# Stepwise changes to a minibinder against an oxidoreductase dimerisation domain protein

The target is a bacterial pyridine nucleotide-disulphide oxidoreductase dimerisation domain-containing protein.

Target sequence: MAYEKTTFDLSDLDRAISERNNYGMVKVLTKPGKDQILGAAICGPHAGDLLSEFVLSMKHGIGLNKILGTIHAYPTYAEAAKLTAGVWRKNHAPDWVFGLLQTYHRWRRNA

Starting binder sequence: GEEDVEDLASLLSAGAVVEDGFSIAFPAKFEDESEEEEEELFPSLLEMLDEVISSVYGRFSEEEREEAERFLRQAREMIEAYLAARRFLNQLLQ

Co-folded model of the target and the binder:
């Protein structure tokens, strides 16, 4: 079965940094070109608690886009799921994003 | 009874193995029709778990490394049991 893998390093998680406990990693499998979660593995502080959002999401067909669009309290370990979804979204930024930046740059020059 | 069947189906809808410092979730059921393709995903899930454990292995004490290895074995056993139960249910329900 084809899949895509997205990785978020917990060393970049602000709550973990503030507690000087920023180690570990989140990995998520998705369908190619889609945000549908096929599985998640976590190592690090509170790995079981962090998994709950992925389990709920998988059970109800909630993809990474909806996780990314959900307010997560800051700073928390729970934010790791949102940040993982952010990595996925960044990796799937289409060329239109770059075109939008070019259009904005042109527009600003003409203003 | 019927509640027991629903409880078993709920357990199989999303599987998870959790211990302090480690966790993995695997799919309950894919909306796609190919069950063999779904089963081919599980080695990749276990590889992914091994990768996240490996990322912190040097940080771990000897005891924590033993816990990590035990967790990986438990995850494999749970996934294999889950697949066996799913095959059984599929045969029963057709």
């Amino acid at each position: 079965m084809a899949y895509e893998k997205t990785t978020f390093d917990l060393s970049d998680l602000d709550r973990a940094i503030s507690e000087r406990n920023n180690y570990g990693m989140v990995k998520v499998l998705t369908k190619p070109g889609k945000d549908q979660i096929l599985g998640a593995a976590i190592c690090g502080p509170h790995a079981g608690d962090l998994l709950s959002e992925f389990v709920l999401s998988m059970k109800h067909g909630i993809g990474l886009n909806k996780i990314l669009g959900t307010i997560h309290a800051y700073p928390t370990y729970a934010e790791a799921a949102k940040l993982t979804a952010g990595v996925w979204r960044k990796n799937h930024a289409p060329d239109w994003v770059f075109g939008l930046l070019q259009t904005y740059h042109r527009w600003r020059r003409n203003a | 009874g019927e509640e027991d069947v629903e409880d078993l189906a709920s357990l199989l809808s999303a599987g998870a193995v959790v211990e302090d410092g480690f966790s993995i979730a695997f799919p309950a059921k894919f909306e796609d029709e190919s069950e063999e393709e779904e089963e081919e995903l599980f080695p990749s899930l276990l590889e992914m778990l091994d990768e996240v454990i490996s990322s912190v292995y040097g940080r771990f004490s000897e005891e924590e490394r033993e816990e990590a290895e035990r967790f990986l074995r438990q995850a494999r056993e749970m996934i294999e049991a889950y697949l066996a139960a799913r095959r059984f249910l599929n045969q029963l329900l057709q």

All structures and effects described here come from computation, and none has been measured experimentally.

## Step 1. E40L + S44A

The starting binder is the first template. In its second helix, Glu40 hydrogen-bonds to the backbone of target Met1, and Ser44 to target Tyr3. The variant is predicted to bind better and becomes the template.

Both new residues only graze the target, but binder Glu47 gains a salt bridge to target Lys5. Leucine and alanine suit a helix, which may offset the lost hydrogen bonds.

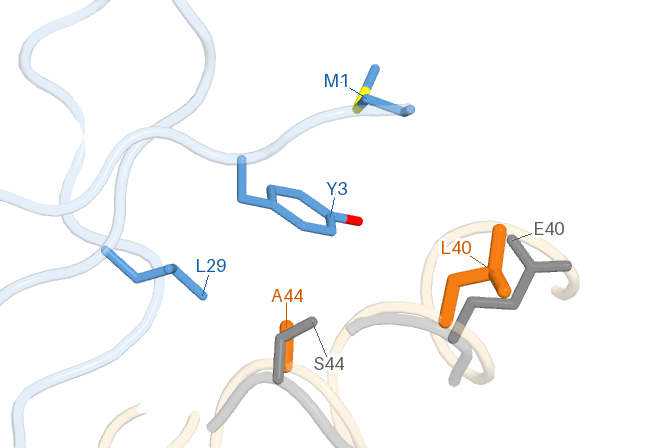
E40L + S44A beside target Met1, Tyr3 and Leu29, with old side chains gray, new ones orange and target residues blue. Only one of the repeated predictions is pictured each time, with dashes for its possible hydrogen bonds; a bond that most other predictions lack is treated as absent in the text.

## Step 2. G21P + F22L + E51Y

Binder Gly21 makes a backbone hydrogen bond with target Gly44, binder Phe22 rests on target Cys43, and binder Glu51 pairs with target Lys5 and Lys27. The predicted effect is strongly negative.

No reliable binding mode emerges. Proline restricts the backbone and lacks an amide hydrogen, while tyrosine removes a complementary charge; either could contribute.

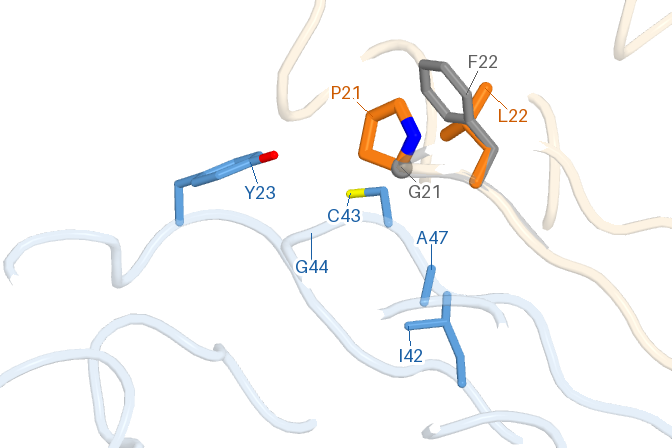
G21P + F22L near target Ile42, Cys43 and Gly44.

## Step 3. F26Q + L41M

Binder loop residue Phe26 lightly contacts target Leu38 and Met58, while binder Leu41 lies against target Tyr3, Leu29 and Leu38. This pair ranks far lower than the template.

The binder cannot be placed with confidence. A polar glutamine or a more flexible methionine may fit this hydrophobic patch poorly, but their effects are not separated.

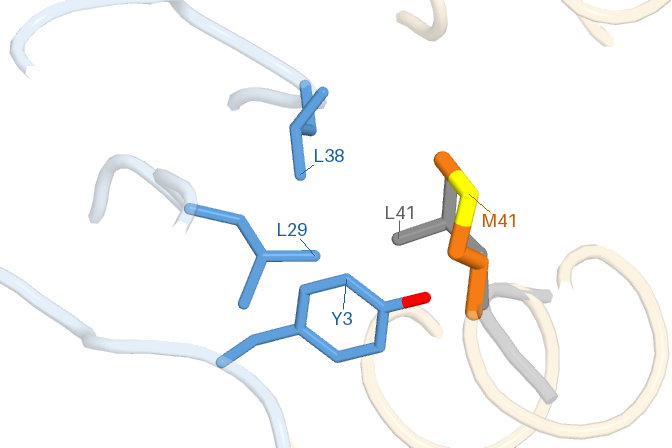
L41M with target Tyr3, Leu29 and Leu38.

## Step 4. V18I + R59F

Val18, in the binder's first strand, brushes target Gly48 and Leu51, and binder Arg59 leans on target Tyr23. Predicted binding is essentially unchanged, so the template stays.

Binder Ile18 reaches target Leu51 more fully, whereas binder Phe59 finds no steady partner. A small gain and a small loss may cancel.

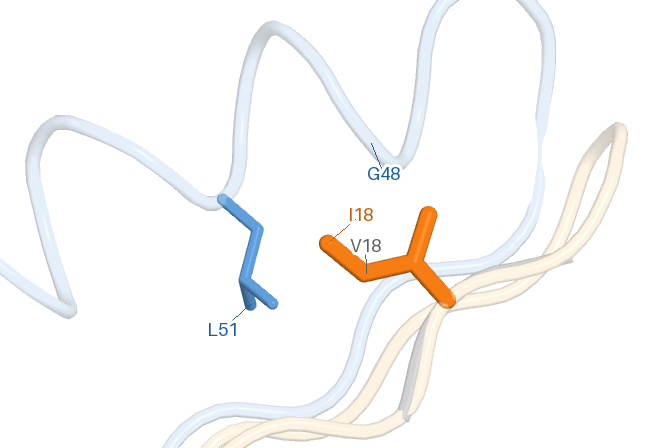
V18I next to target Gly48 and Leu51.

## Step 5. S23G + P27V + M48E

Ser23, in the binder's second strand, hydrogen-bonds to target Ile42 and Ala47, and binder Pro27 touches target Leu38 and Met58. Binder Met48 covers target Lys27, Val28, Leu29, Ala40 and Ala41. Together the changes are predicted to destabilize the complex.

The strand slips in register, pairing binder Gly23 with target Gly44 and binder Val27 with target Ala40. Binder Glu48 forms salt bridges to target Lys5 and Lys27, which probably fail to repay the lost hydrophobic packing.

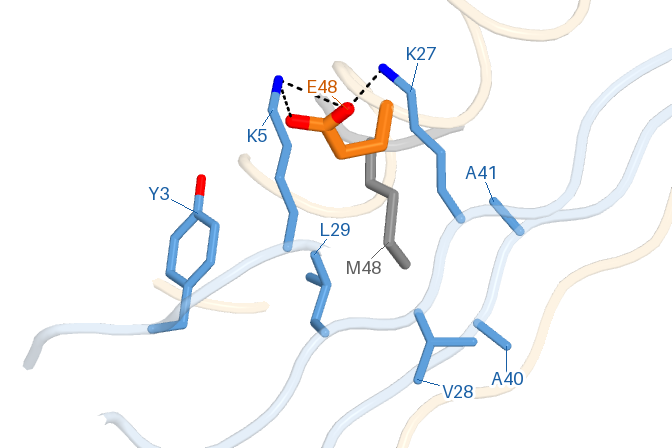
M48E among target Lys5, Lys27, Leu29 and Ala41.

## Step 6. S55E + R59H

Binder Ser55 and Arg59, a helical turn apart, contact target Met25 and Tyr23, respectively. The computed effect is neutral, and neither change is kept.

Both contacts persist, and binder Glu55 adds a salt bridge to target Lys27. Surface ion pairs compete with water, which may limit the benefit.

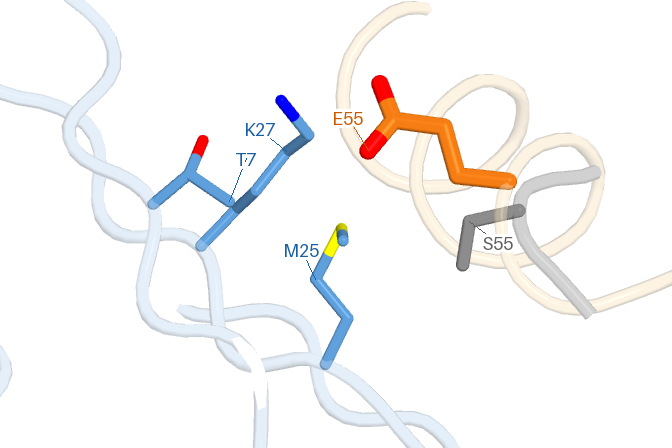
S55E near target Thr7, Met25 and Lys27.

## Step 7. D32G + R59H

Binder Asp32 sits in a loop without lasting target contact, and binder Arg59 lies against target Tyr23. The combination is computed to be favorable and becomes the template.

Binder His59 keeps the same partner and binder Gly32 has none, so the contacts do not explain the gain. Glycine might relax the loop, but its effect is not isolated.

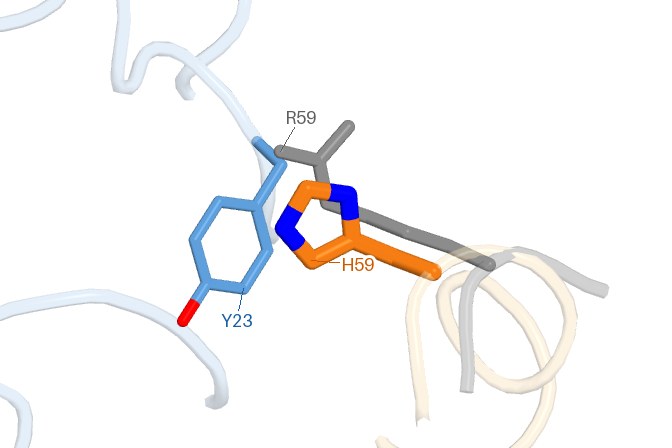
R59H beside target Tyr23.

## Step 8. F22Y + I24H + L45R

Binder strand residues Phe22 and Ile24 cover target Cys43 and Ala41, while binder Leu45 sits on target Leu29 and Gly39. The variant is predicted to bind worse.

Binder Tyr22 and His24 both contact target Cys43, and binder Arg45 trades its packing for a hydrogen bond to the backbone of target Leu38. Placing polar groups over a largely nonpolar surface is a likely cost.

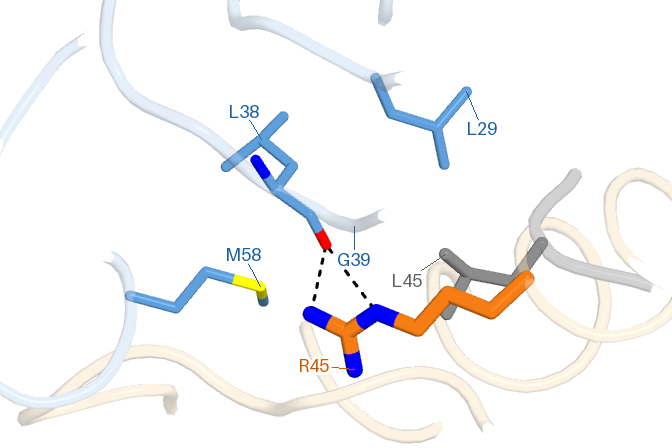
L45R with target Leu29, Leu38 and Gly39.

## Step 9. F26L + E33F + V56M

Binder Phe26 grazes target Leu38 and Met58, binder Glu33 pairs with target Lys31, and binder Val56 meets target Tyr23, Gly24 and Cys43. A large destabilization of the complex is predicted.

Binder Met56 retains valine's partners, while binder Phe33 exchanges the salt bridge for contact with target Leu38. The bridge from binder Glu47 to target Lys5 also disappears. These lost ion pairs may matter, as may binder Phe26, which step 3 also replaces.

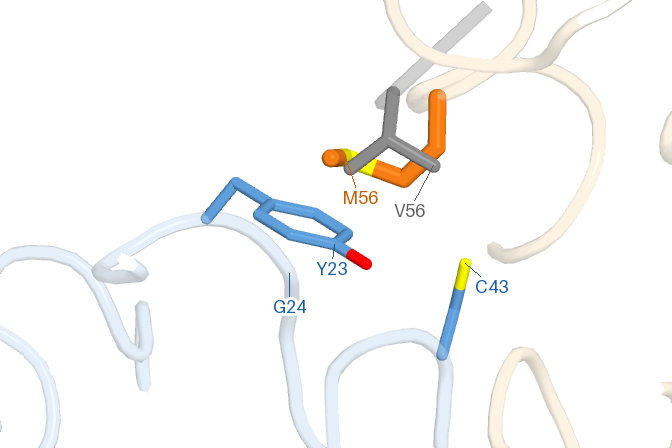
V56M against target Tyr23, Gly24 and Cys43.

## Step 10. F30Y + E51D

Binder Phe30 rests on target Leu38, and binder Glu51 bridges target Lys5 and Lys27. The result ranks lower than the template.

Binder Tyr30 adds a hydrogen bond to target Lys31, but binder Asp51 keeps only the salt bridge to target Lys5. Aspartate may be too short to serve both lysines.

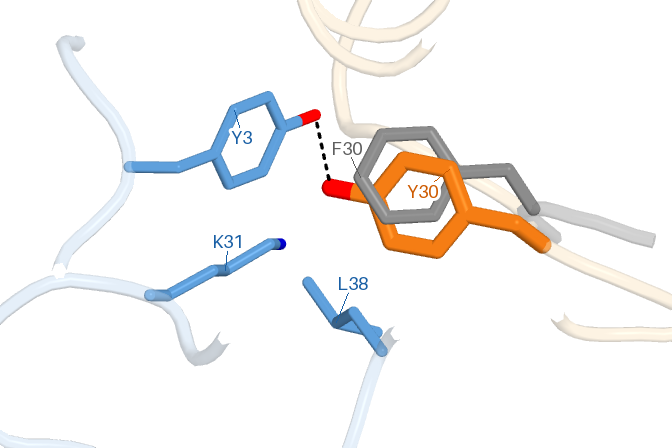
F30Y near target Tyr3, Lys31 and Leu38.

## Step 11. E31Q + M48L

Binder Glu31 has no regular partner, whereas binder Met48 spans the target strands carrying Lys27 and Ala41. The variant ranks about level with the template and is not adopted.

Binder Gln31 skims target Met58 and Lys59. Binder Leu48 keeps all of methionine's partners except target Ala40, suggesting that another aliphatic side chain can fill this site.

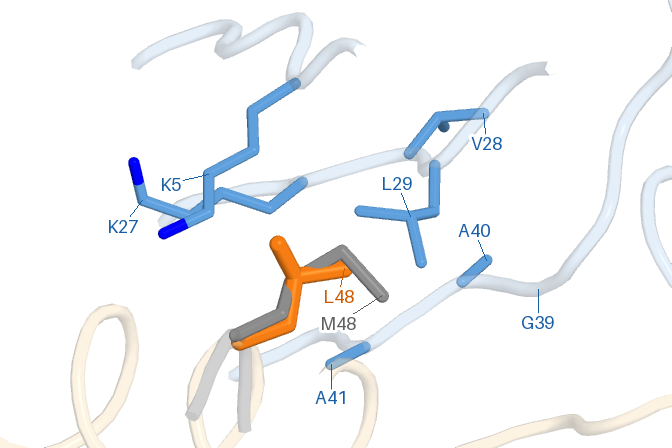
M48L over target Lys27, Val28, Leu29 and Ala41.

## Step 12. P27L + E38L + L45N

Binder Pro27 touches target Met58, binder Glu38 makes no steady contact, and binder Leu45 covers target Leu29 and Gly39. Little net effect is predicted, and the template is retained.

The binder shifts, losing backbone bonds to target Ile42 and Gly44, and its Asn45 hydrogen-bonds to the backbone of target Leu38. Binder Leu27 bonds to target Ala40 and nestles against target Leu51, Phe54, Val55 and Met58, which may compensate.

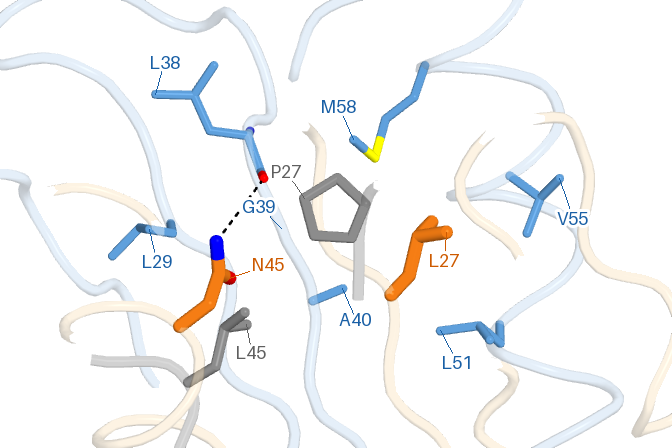
P27L + L45N near target Leu38, Leu51, Val55 and Met58, with the old binder laid onto the new pose.

## Step 13. L45F + E51K

Binder Leu45 fits against target Leu29 and Gly39, and binder Glu51 engages target Lys5 and Lys27. The changes are computed to be highly unfavorable.

The modelled placement is too uncertain to assign contacts. A lysine facing two target lysines should be repelled, and phenylalanine may crowd the sheet.

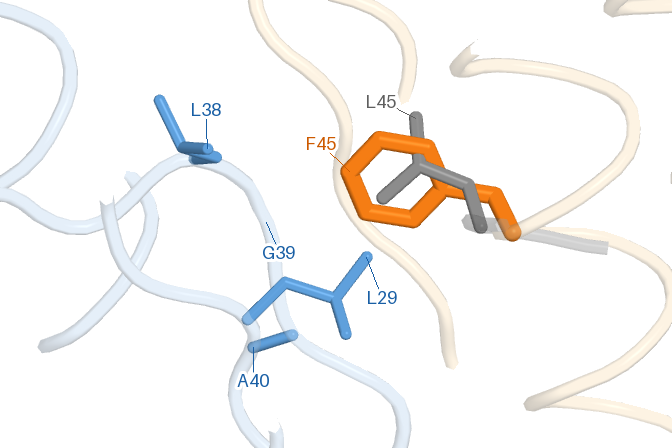
L45F beside target Leu29, Leu38 and Gly39.

## Step 14. G21A + L41T

Binder Gly21 bonds to the backbone of target Gly44, and binder Leu41 contacts target Tyr3 and Leu38. Here the predicted effect is negative.

Binder Ala21 preserves the hydrogen bond, but binder Thr41 scarcely reaches target Leu29 and Leu38. Reduced packing by the shorter, more polar threonine is a plausible cause.

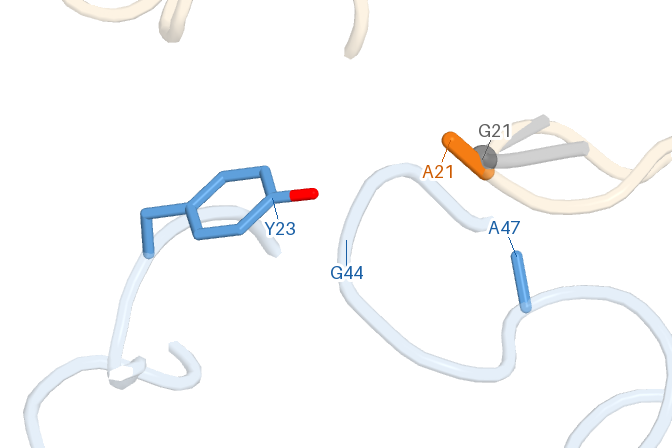
G21A near target Tyr23, Gly44 and Ala47.

## Step 15. V18T + M48D + H59L

Binder Val18 skims target Gly48 and Leu51, binder Met48 lies across the target sheet, and binder His59 meets target Tyr23. The variant is predicted to bind far worse.

No dependable arrangement is found. Aspartate would put a charge on the nonpolar surface that methionine covers, a possible cause consistent with steps 5 and 11.

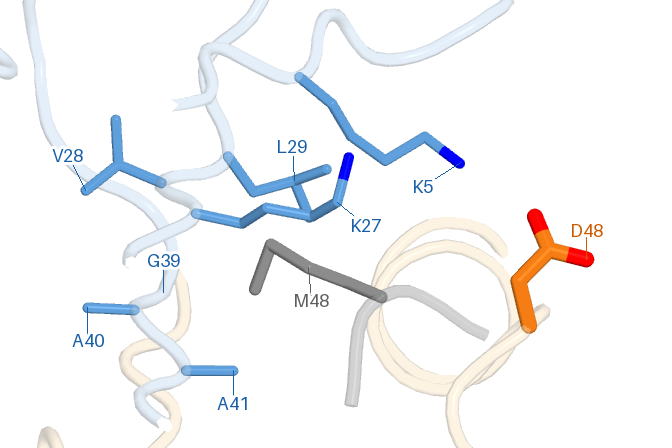
M48D near target Lys27, Leu29 and Ala41, with the variant laid onto the earlier design's pose.

## Step 16. E2P + S55E + V56Q

Glu2, in the binder's first helix, has no steady target contact. Binder Ser55 touches target Met25, and binder Val56 touches target Tyr23, Gly24 and Cys43. The set is predicted to stabilize the complex and becomes the template.

Binder Pro2 remains unengaged, binder Glu55 pairs with target Lys27, and binder Gln56 hydrogen-bonds to the backbone of target Gly24 while contacting target Met25 and Cys43. Because the same salt bridge accompanies no net gain in step 6, the glutamine may contribute, although no variant isolates it.

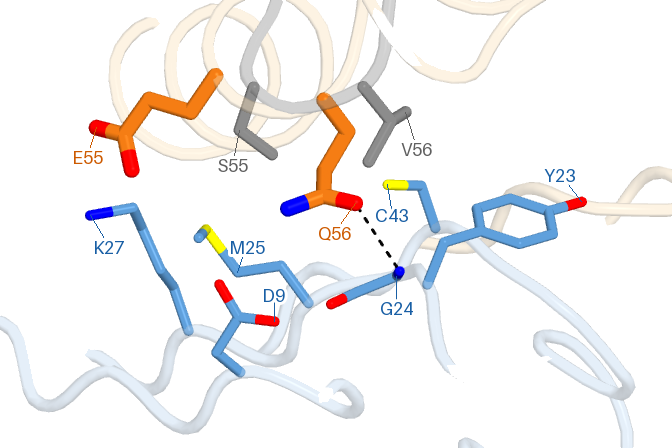
S55E + V56Q with target Gly24, Met25, Lys27 and Cys43.

## The best design and what the predictions favor

The best design carries E2P + D32G + E40L + S44A + S55E + V56Q + R59H. It ranks far higher than the start, and its interface is predicted with confidence.

Final binder sequence: GPEDVEDLASLLSAGAVVEDGFSIAFPAKFEGESEEEEELLFPALLEMLDEVISEQYGHFSEEEREEAERFLRQAREMIEAYLAARRFLNQLLQ

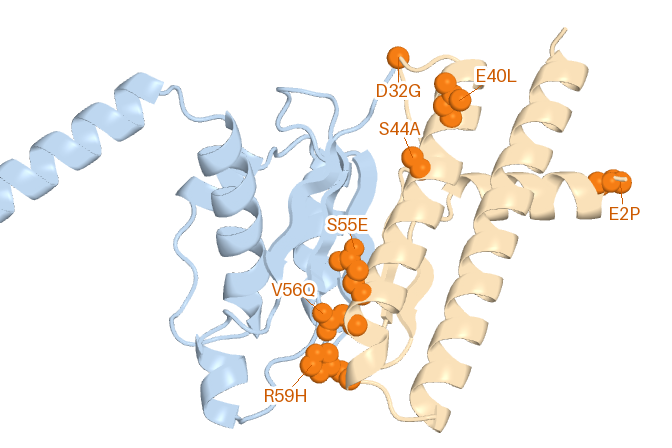
The whole final complex, with the target pale blue, the binder pale orange and side chains that differ from the start as orange spheres.

The predictions favor a binder that extends the target's sheet with a strand and covers it with a helix. Binder Gly21, Ser23 and Ala25 supply backbone bonds to target Gly44, Ile42 and Ala40. Hydrophobic side chains at binder positions 22, 24, 41, 45, 48, 49 and 52 cover the sheet, with methionine or leucine at 48.

At the rim, the favored pattern has binder glutamates at 47, 51 and 55 facing target Lys5 and Lys27, glutamine at 56 reaching target Gly24, and histidine at 59 against target Tyr23.

Since changes come in groups, the cautions are inferences. In the binder, the predictions disfavor acidic residues at 48, a shorter, neutral or positive replacement for Glu51, proline at 21, bulky residues at 45, and the loss of Phe26 or Leu41. New polar contacts appear most useful when they leave the hydrophobic packing intact.